# Engineering a minibinder against a NifU N-terminal domain protein

The target is a bacterial NifU N-terminal domain-containing protein of the NIF iron-sulfur cluster assembly system.

Target sequence: MMLDGLYQEIILDHYKNPHGRGLRDPFDGEAHHVNPTCGDEITVRVNSDLSEISYDGLGCSISQASASVLHELLQGKDAASVAEIHHSFVELMQSRGQIEPDEEVLGDGIAFAGVAKFPARVKCALLPWMAFKDAAVRAGVDVGASPEVKA

Starting binder, 83 residues: QSKIERLAKLAYDKNQFPLLTILPVEIAQEIIDYAFETATKKQRKRLINNLKAEVKEYEAAGSDYEDELEMVRFLKEMIKKYQ

Computed backbone of the complex, before any changes:
């Protein structure tokens, strides 16, 4: 089976048929992030119980598809599940393509395994996820138990 | 071939072009060659600009990843071939 072809179609579908695009009111937290290298930008809104996540932005197909996957995976989940999924996606993007993603955790996010091989494109993929974490913190939700382990 | 025609349209849009650059270079080459073959004058200029922008993006990242170095080399070859 041609895994690269399947991943390409997943990314394209999310780009063309985005989930959760369109900023919604009311919200409890909002963050705006810009990738200074390529100029991609996103605004993410969340409410404190995570029942409503919305975004809008401008950018390449990779950042836009990533935002759509984020919405599909995180909308309506509890904070513990959100933290697990967020950590897993960030870990995949930082893996240099060396890890095999778990579809049960990441769903369509597994399509970004190929992006992880290209550090220039990792920034595009992570932009919505960093903006979401910032917006969630502003909404009083702890989704950022990221283990920073120092030797 | 019909798949190549659909994907070639991505080449003319700066926001969609990066999706081609994460494909195997053999496939990306087939698509980009087709895009140049069928491009209008404006589309050709956009495609050249998109290629150059991607080279700049990848070089700014400063990666020594083999896949990224291969892609940069490929993109430069396409610029040389068609500009």

The site on the target includes a helical face bearing Gln8, Leu12 and Tyr15, a segment around Cys60, and a stretch from Lys117 to Arg121. All structures and effects on binding here are computed, not measured. Each variant is built from the best design so far, the current lead, and compared with it.

## L20F, Y58H and A61R

Binder Leu20 has no steady target contact, Tyr58 lies against target Phe118 and Ala120, and binder Ala61 also meets that alanine. The predicted outcome for engagement of the target is a loss, so the starting design stays. The variant cannot be placed reliably on the target, leaving no contacts to explain the result.

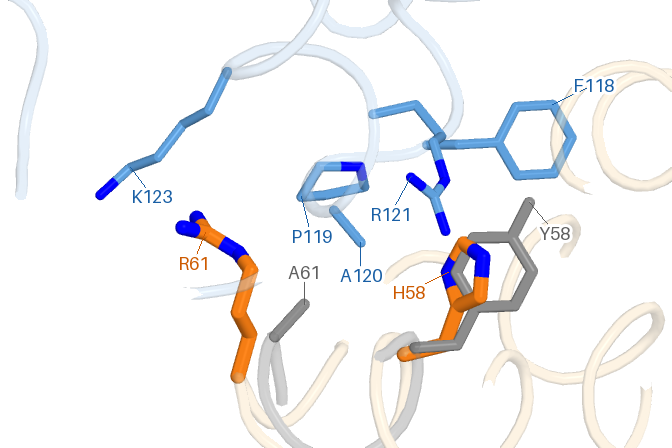
A61R and Y58H near target Phe118, Ala120 and Lys123, with old side chains gray, new ones orange and target residues blue. In every panel, a dashed line is a polar contact in that particular model; the text counts only contacts that most of the models share.

## P18V

Pro18, in the binder's second helix, rests against target Arg121. P18V is predicted to make a far tighter binder and is carried forward. Valine keeps that contact and adds target Ile62, while binder Glu57 and Tyr58 gain a salt bridge and a hydrogen bond, respectively, to target Arg121. Valine probably fills the space better, and its backbone NH, which proline lacks, may steady the helix.

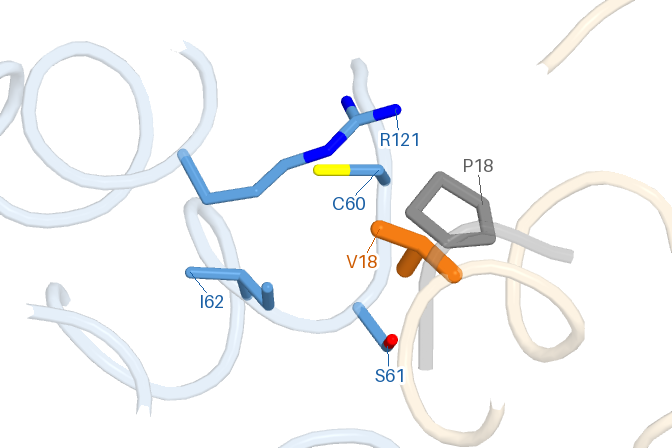
P18V beside target Cys60, Ile62 and Arg121.

## L7F and E68Q

Binder Leu7 grazes target Gln8. Binder Glu68 contacts target Phe118 and Pro119 and hydrogen-bonds to the Ala120 backbone. For this variant, the modelled interface binds better, and both mutations are kept. Phe7 spreads over target Gly5, Gln8 and Glu9, while binder Gln68 retains the proline contact and hydrogen bond. Either broader packing or removal of a charge could be responsible.

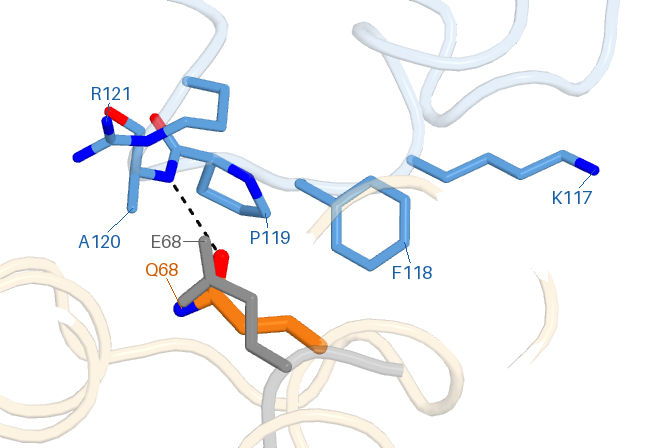
E68Q beside target Phe118, Pro119 and Ala120.

## D67G and Q68E

Binder Asp67 touches target Lys117 and Phe118, and binder Gln68 engages target Pro119 and Ala120. Should these mutations be adopted, the target is expected to be held more weakly, so neither is kept. Glu68 still hydrogen-bonds, but Gly67 makes little contact, and binder Leu19 and Ile22 lose target Ile62. Glycine may loosen the helix, or the restored charge may be unfavorable.

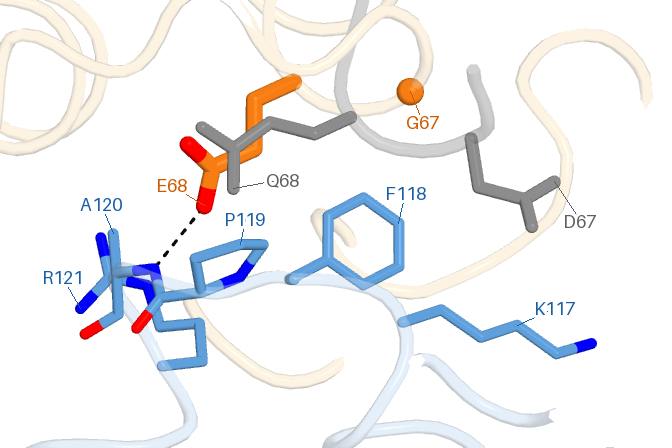
Q68E and D67G along target Lys117 to Arg121.

## K3R and E57D

Binder Lys3 brushes target Asp4, while binder Glu57 touches target Cys38 and pairs with Arg121. Modelled together, K3R and E57D appear to leave binding unaffected, and the current lead stands. Arg3 remains peripheral. The shorter Asp57 loses the cysteine but preserves the salt bridge, which may be the more important contact.

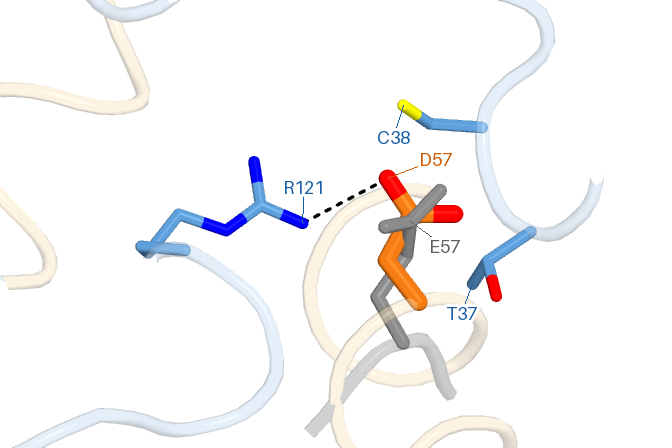
E57D near target Thr37, Cys38 and Arg121.

## K3L and Q68E

Binder Lys3 only skims target Asp4, whereas binder Gln68 sits against target Pro119 and bonds to Ala120. The computed outcome is a loss of engagement, and both mutations are dropped. Leu3 reaches target Met1, and binder Glu68 adds target Phe118. Two weaker variants now share Q68E, suggesting that this largely nonpolar patch disfavors a charge at position 68, although neither isolates it.

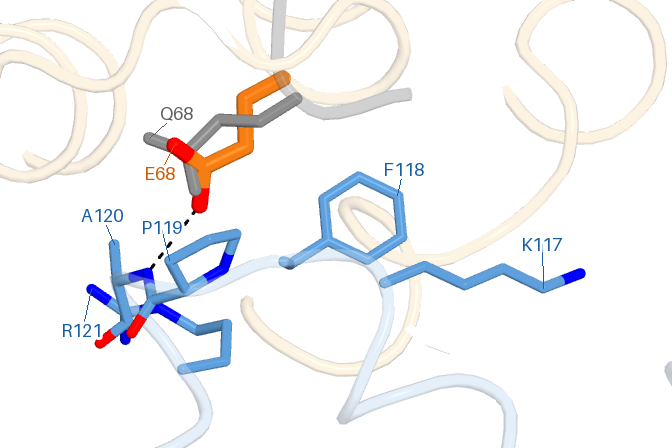
Q68E facing target Phe118, Pro119 and Ala120.

## L10E

In the binder's first helix, Leu10 lies against target Leu12. L10E likely makes a looser binder, by prediction, so leucine stays. Glutamate trades that contact for a salt bridge with target Lys16. Charged groups give up favorable interactions with water when they pair, so the bridge probably cannot repay the lost hydrophobic packing.

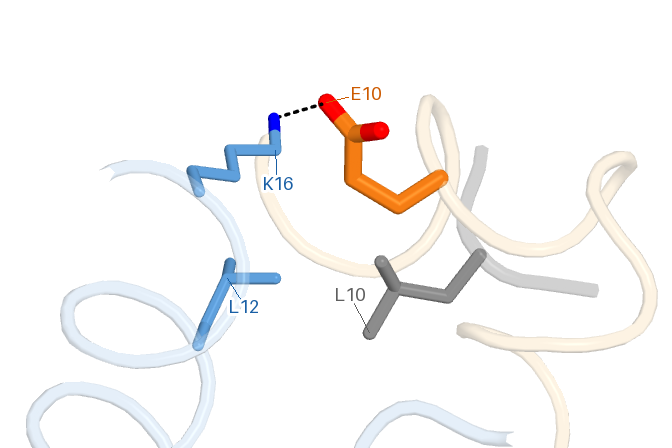
L10E with target Leu12 and Lys16.

## I22T, L23F and A61D

Binder Ile22 contacts target Ile62, Phe118 and Arg121. Binder Leu23 and Ala61 meet target Gln8 and Ala120, respectively. This variant's interface is predicted to bind better, and it becomes the current lead.

Thr22 exchanges its packing for backbone and side-chain hydrogen bonds to target Gln8. Binder Phe23 covers target Gly5 and Gln8, and binder Asp61 lies on target Pro119 and Ala120 while forming a salt bridge with Lys123. Each could help, but their contributions cannot be separated.

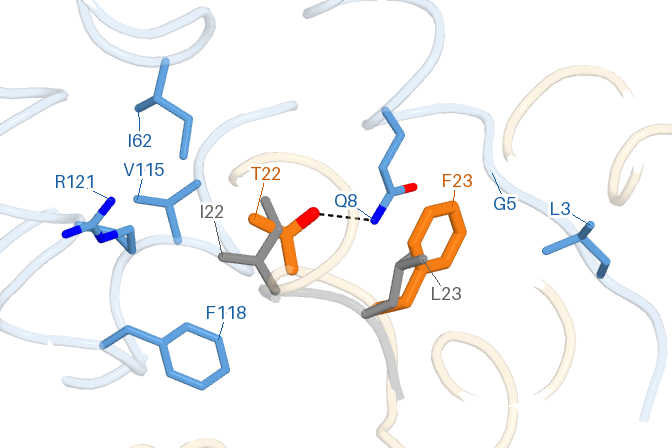
I22T and L23F among target Gly5, Gln8, Ile62 and Phe118.

## D67P

Asp67, in the binder's fifth helix, leans on target Lys117. With D67P, the target is expected to be held about equally tightly, and aspartate stays. Proline only grazes target Lys117 and Phe118, but binder Tyr65 picks up the lysine, perhaps compensating.

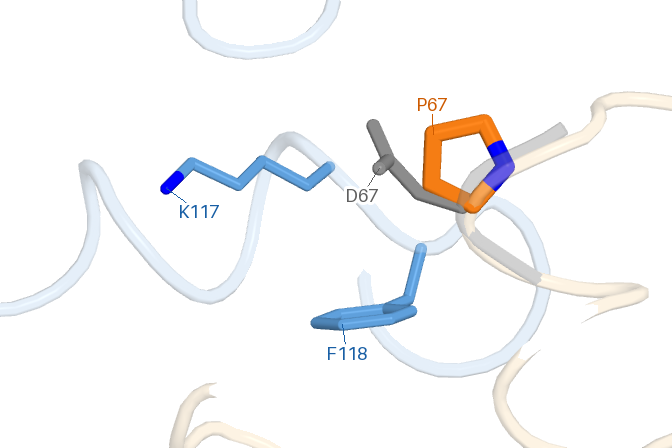
D67P beside target Lys117 and Phe118.

## N15D, Y58L and D61Q

Binder Asn15 touches target Gly59 and Cys60 and bonds through its backbone to Ser61. Binder Tyr58 spans target Phe118, Ala120 and Arg121, and binder Asp61 pairs with target Lys123. The modelled combination appears to impair binding and is set aside. Asp15 preserves the loop's contacts, but Leu58 scarcely reaches the target, and Gln61 replaces the salt bridge with a hydrogen bond. The latter two changes are plausible causes, though neither is tested alone.

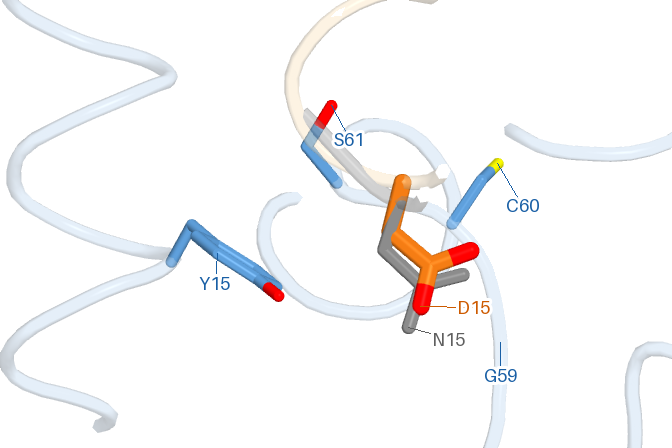
N15D near target Tyr15, Gly59, Cys60 and Ser61.

## K3L, T21A and K80R

Binder Lys3 now hydrogen-bonds to the backbone of target Asp4. Binder Thr21 skims target Phe118 and Arg121, and binder Lys80 has no steady partner. The predicted outcome is essentially no change, and none is kept. Leu3 loses the hydrogen bond, Ala21 remains marginal and Arg80 finds no partner, suggesting that these positions contribute little.

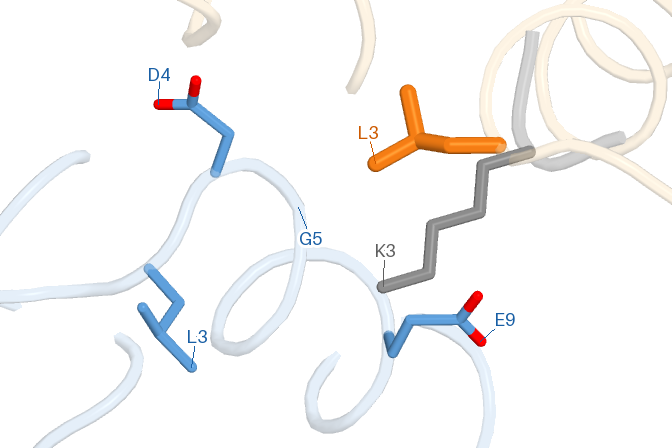
K3L near target Leu3, Asp4, Gly5 and Glu9.

## V18P

Binder Val18 nestles against target Cys60, Ile62 and Arg121. V18P is predicted to make a far looser binder, so valine stays. Proline retains only the arginine contact. This reversal mirrors P18V in a different background, supporting the inference that valine's fit or backbone geometry matters greatly.

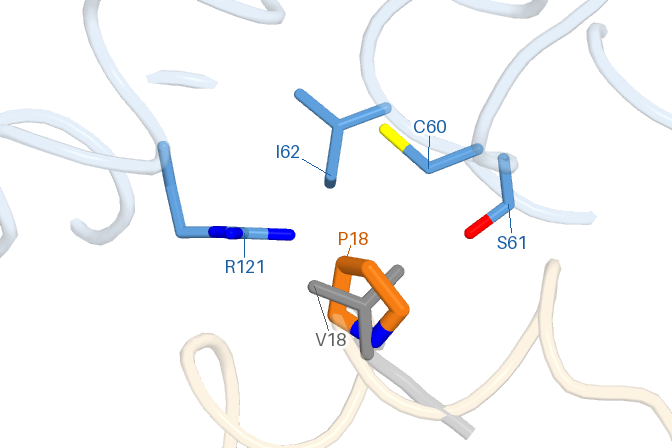
V18P beside target Cys60, Ile62 and Arg121.

## F7R and Q16L

Binder Phe7 covers target Gly5, Gln8 and Glu9, and binder Gln16 meets target Tyr15. For this variant, the computed interface binds worse, and the current lead stands. Leu16 adds target Leu12, but binder Arg7 merely brushes target Gly5. Losing the ring's broad contact is the likelier cause.

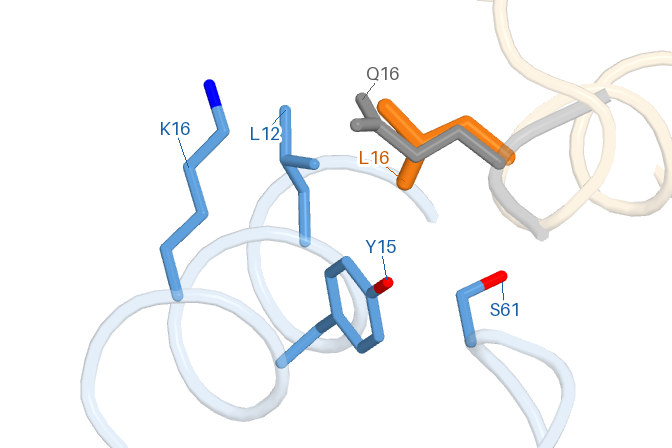
Q16L near target Leu12, Tyr15 and Lys16.

## K80R

Lys80, near the binder's C terminus, makes no lasting target contact. Should K80R be adopted, the target is predicted to be held about as tightly, and lysine stays. Arginine also remains off the interface, which probably explains the indifference.

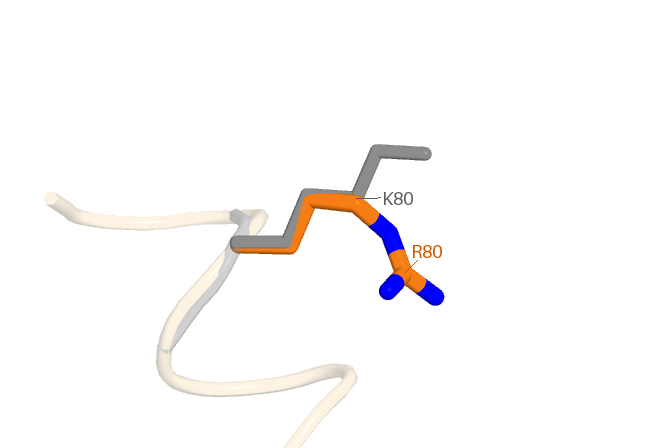
K80R, with no target residue close enough to draw.

## F7W, L19Y and D67N

Binder Phe7 lies over target Gly5, Gln8 and Glu9, binder Leu19 over target Gln8, Ile11 and Leu12, and binder Asp67 against target Lys117. As modelled, these mutations appear to impair binding, and none is kept.

Trp7 shifts toward target Leu12, binder Tyr19 reaches target Ile62 and Val115, and binder Asn67 adds target Phe118. However, binder Val18 loses target Ile62, and binder Thr22 loses its side-chain hydrogen bond. The larger rings may disturb useful neighbors.

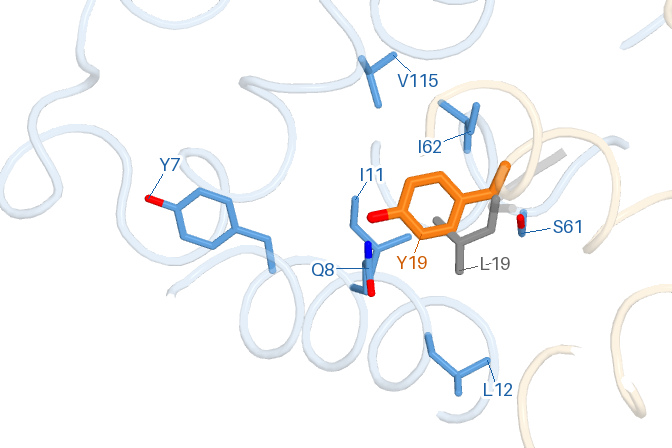
L19Y among target Gln8, Ile11, Ile62 and Val115.

## Q16V

Gln16, in the binder's second helix, rests on target Tyr15. The computed outcome of Q16V is no appreciable change in engagement, so glutamine stays. Valine adds target Leu12, while binder Phe7 trades target Gly5 for that same leucine. The gains and losses may roughly cancel.

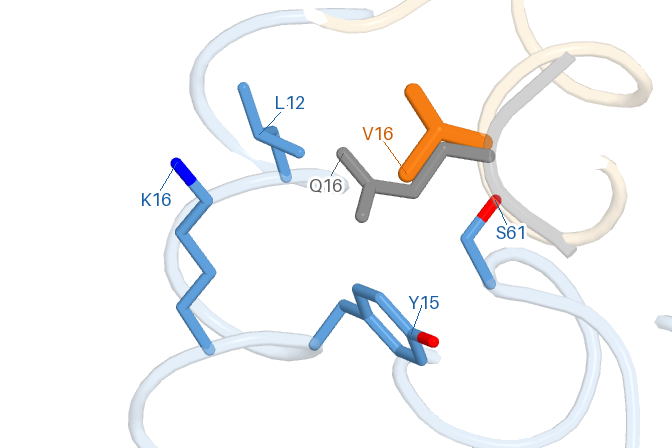
Q16V near target Leu12, Tyr15 and Lys16.

## The final design and what the target favors

The best design carries L7F, P18V, I22T, L23F, A61D and E68Q. It is predicted to bind far better than the start, with a confidently modelled interface.

Final sequence: QSKIERFAKLAYDKNQFVLLTTFPVEIAQEIIDYAFETATKKQRKRLINNLKAEVKEYEADGSDYEDQLEMVRFLKEMIKKYQ

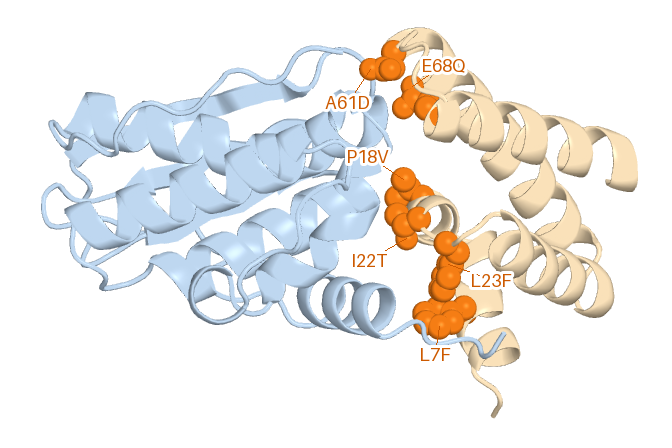
The final complex, with the target pale blue, the binder pale orange and side chains that differ from the start as orange spheres.

The predictions most clearly favor two hydrophobic binder residues: valine at 18, against target Cys60, Ile62 and Arg121, and leucine at 10, against target Leu12. With less certainty, because the mutations came in groups, they favor phenylalanine at binder positions 7 and 23 and a hydrogen-bonding threonine at 22, all around target Gln8. Along target Phe118 to Lys123, they similarly favor a binder with tyrosine at 58, aspartate at 61 and neutral glutamine at 68. The best model also retains backbone bonds from binder Asn15 to target Ser61, and acids at binder positions 54 and 57 paired with target Arg121.

Binder positions 3, 16, 67 and 80 appear to tolerate some change. The predictions argue against proline at 18 and glutamate at 10 and, more tentatively, against glutamate at 68, arginine at 7, smaller residues at 58 and bulkier rings at 7 and 19.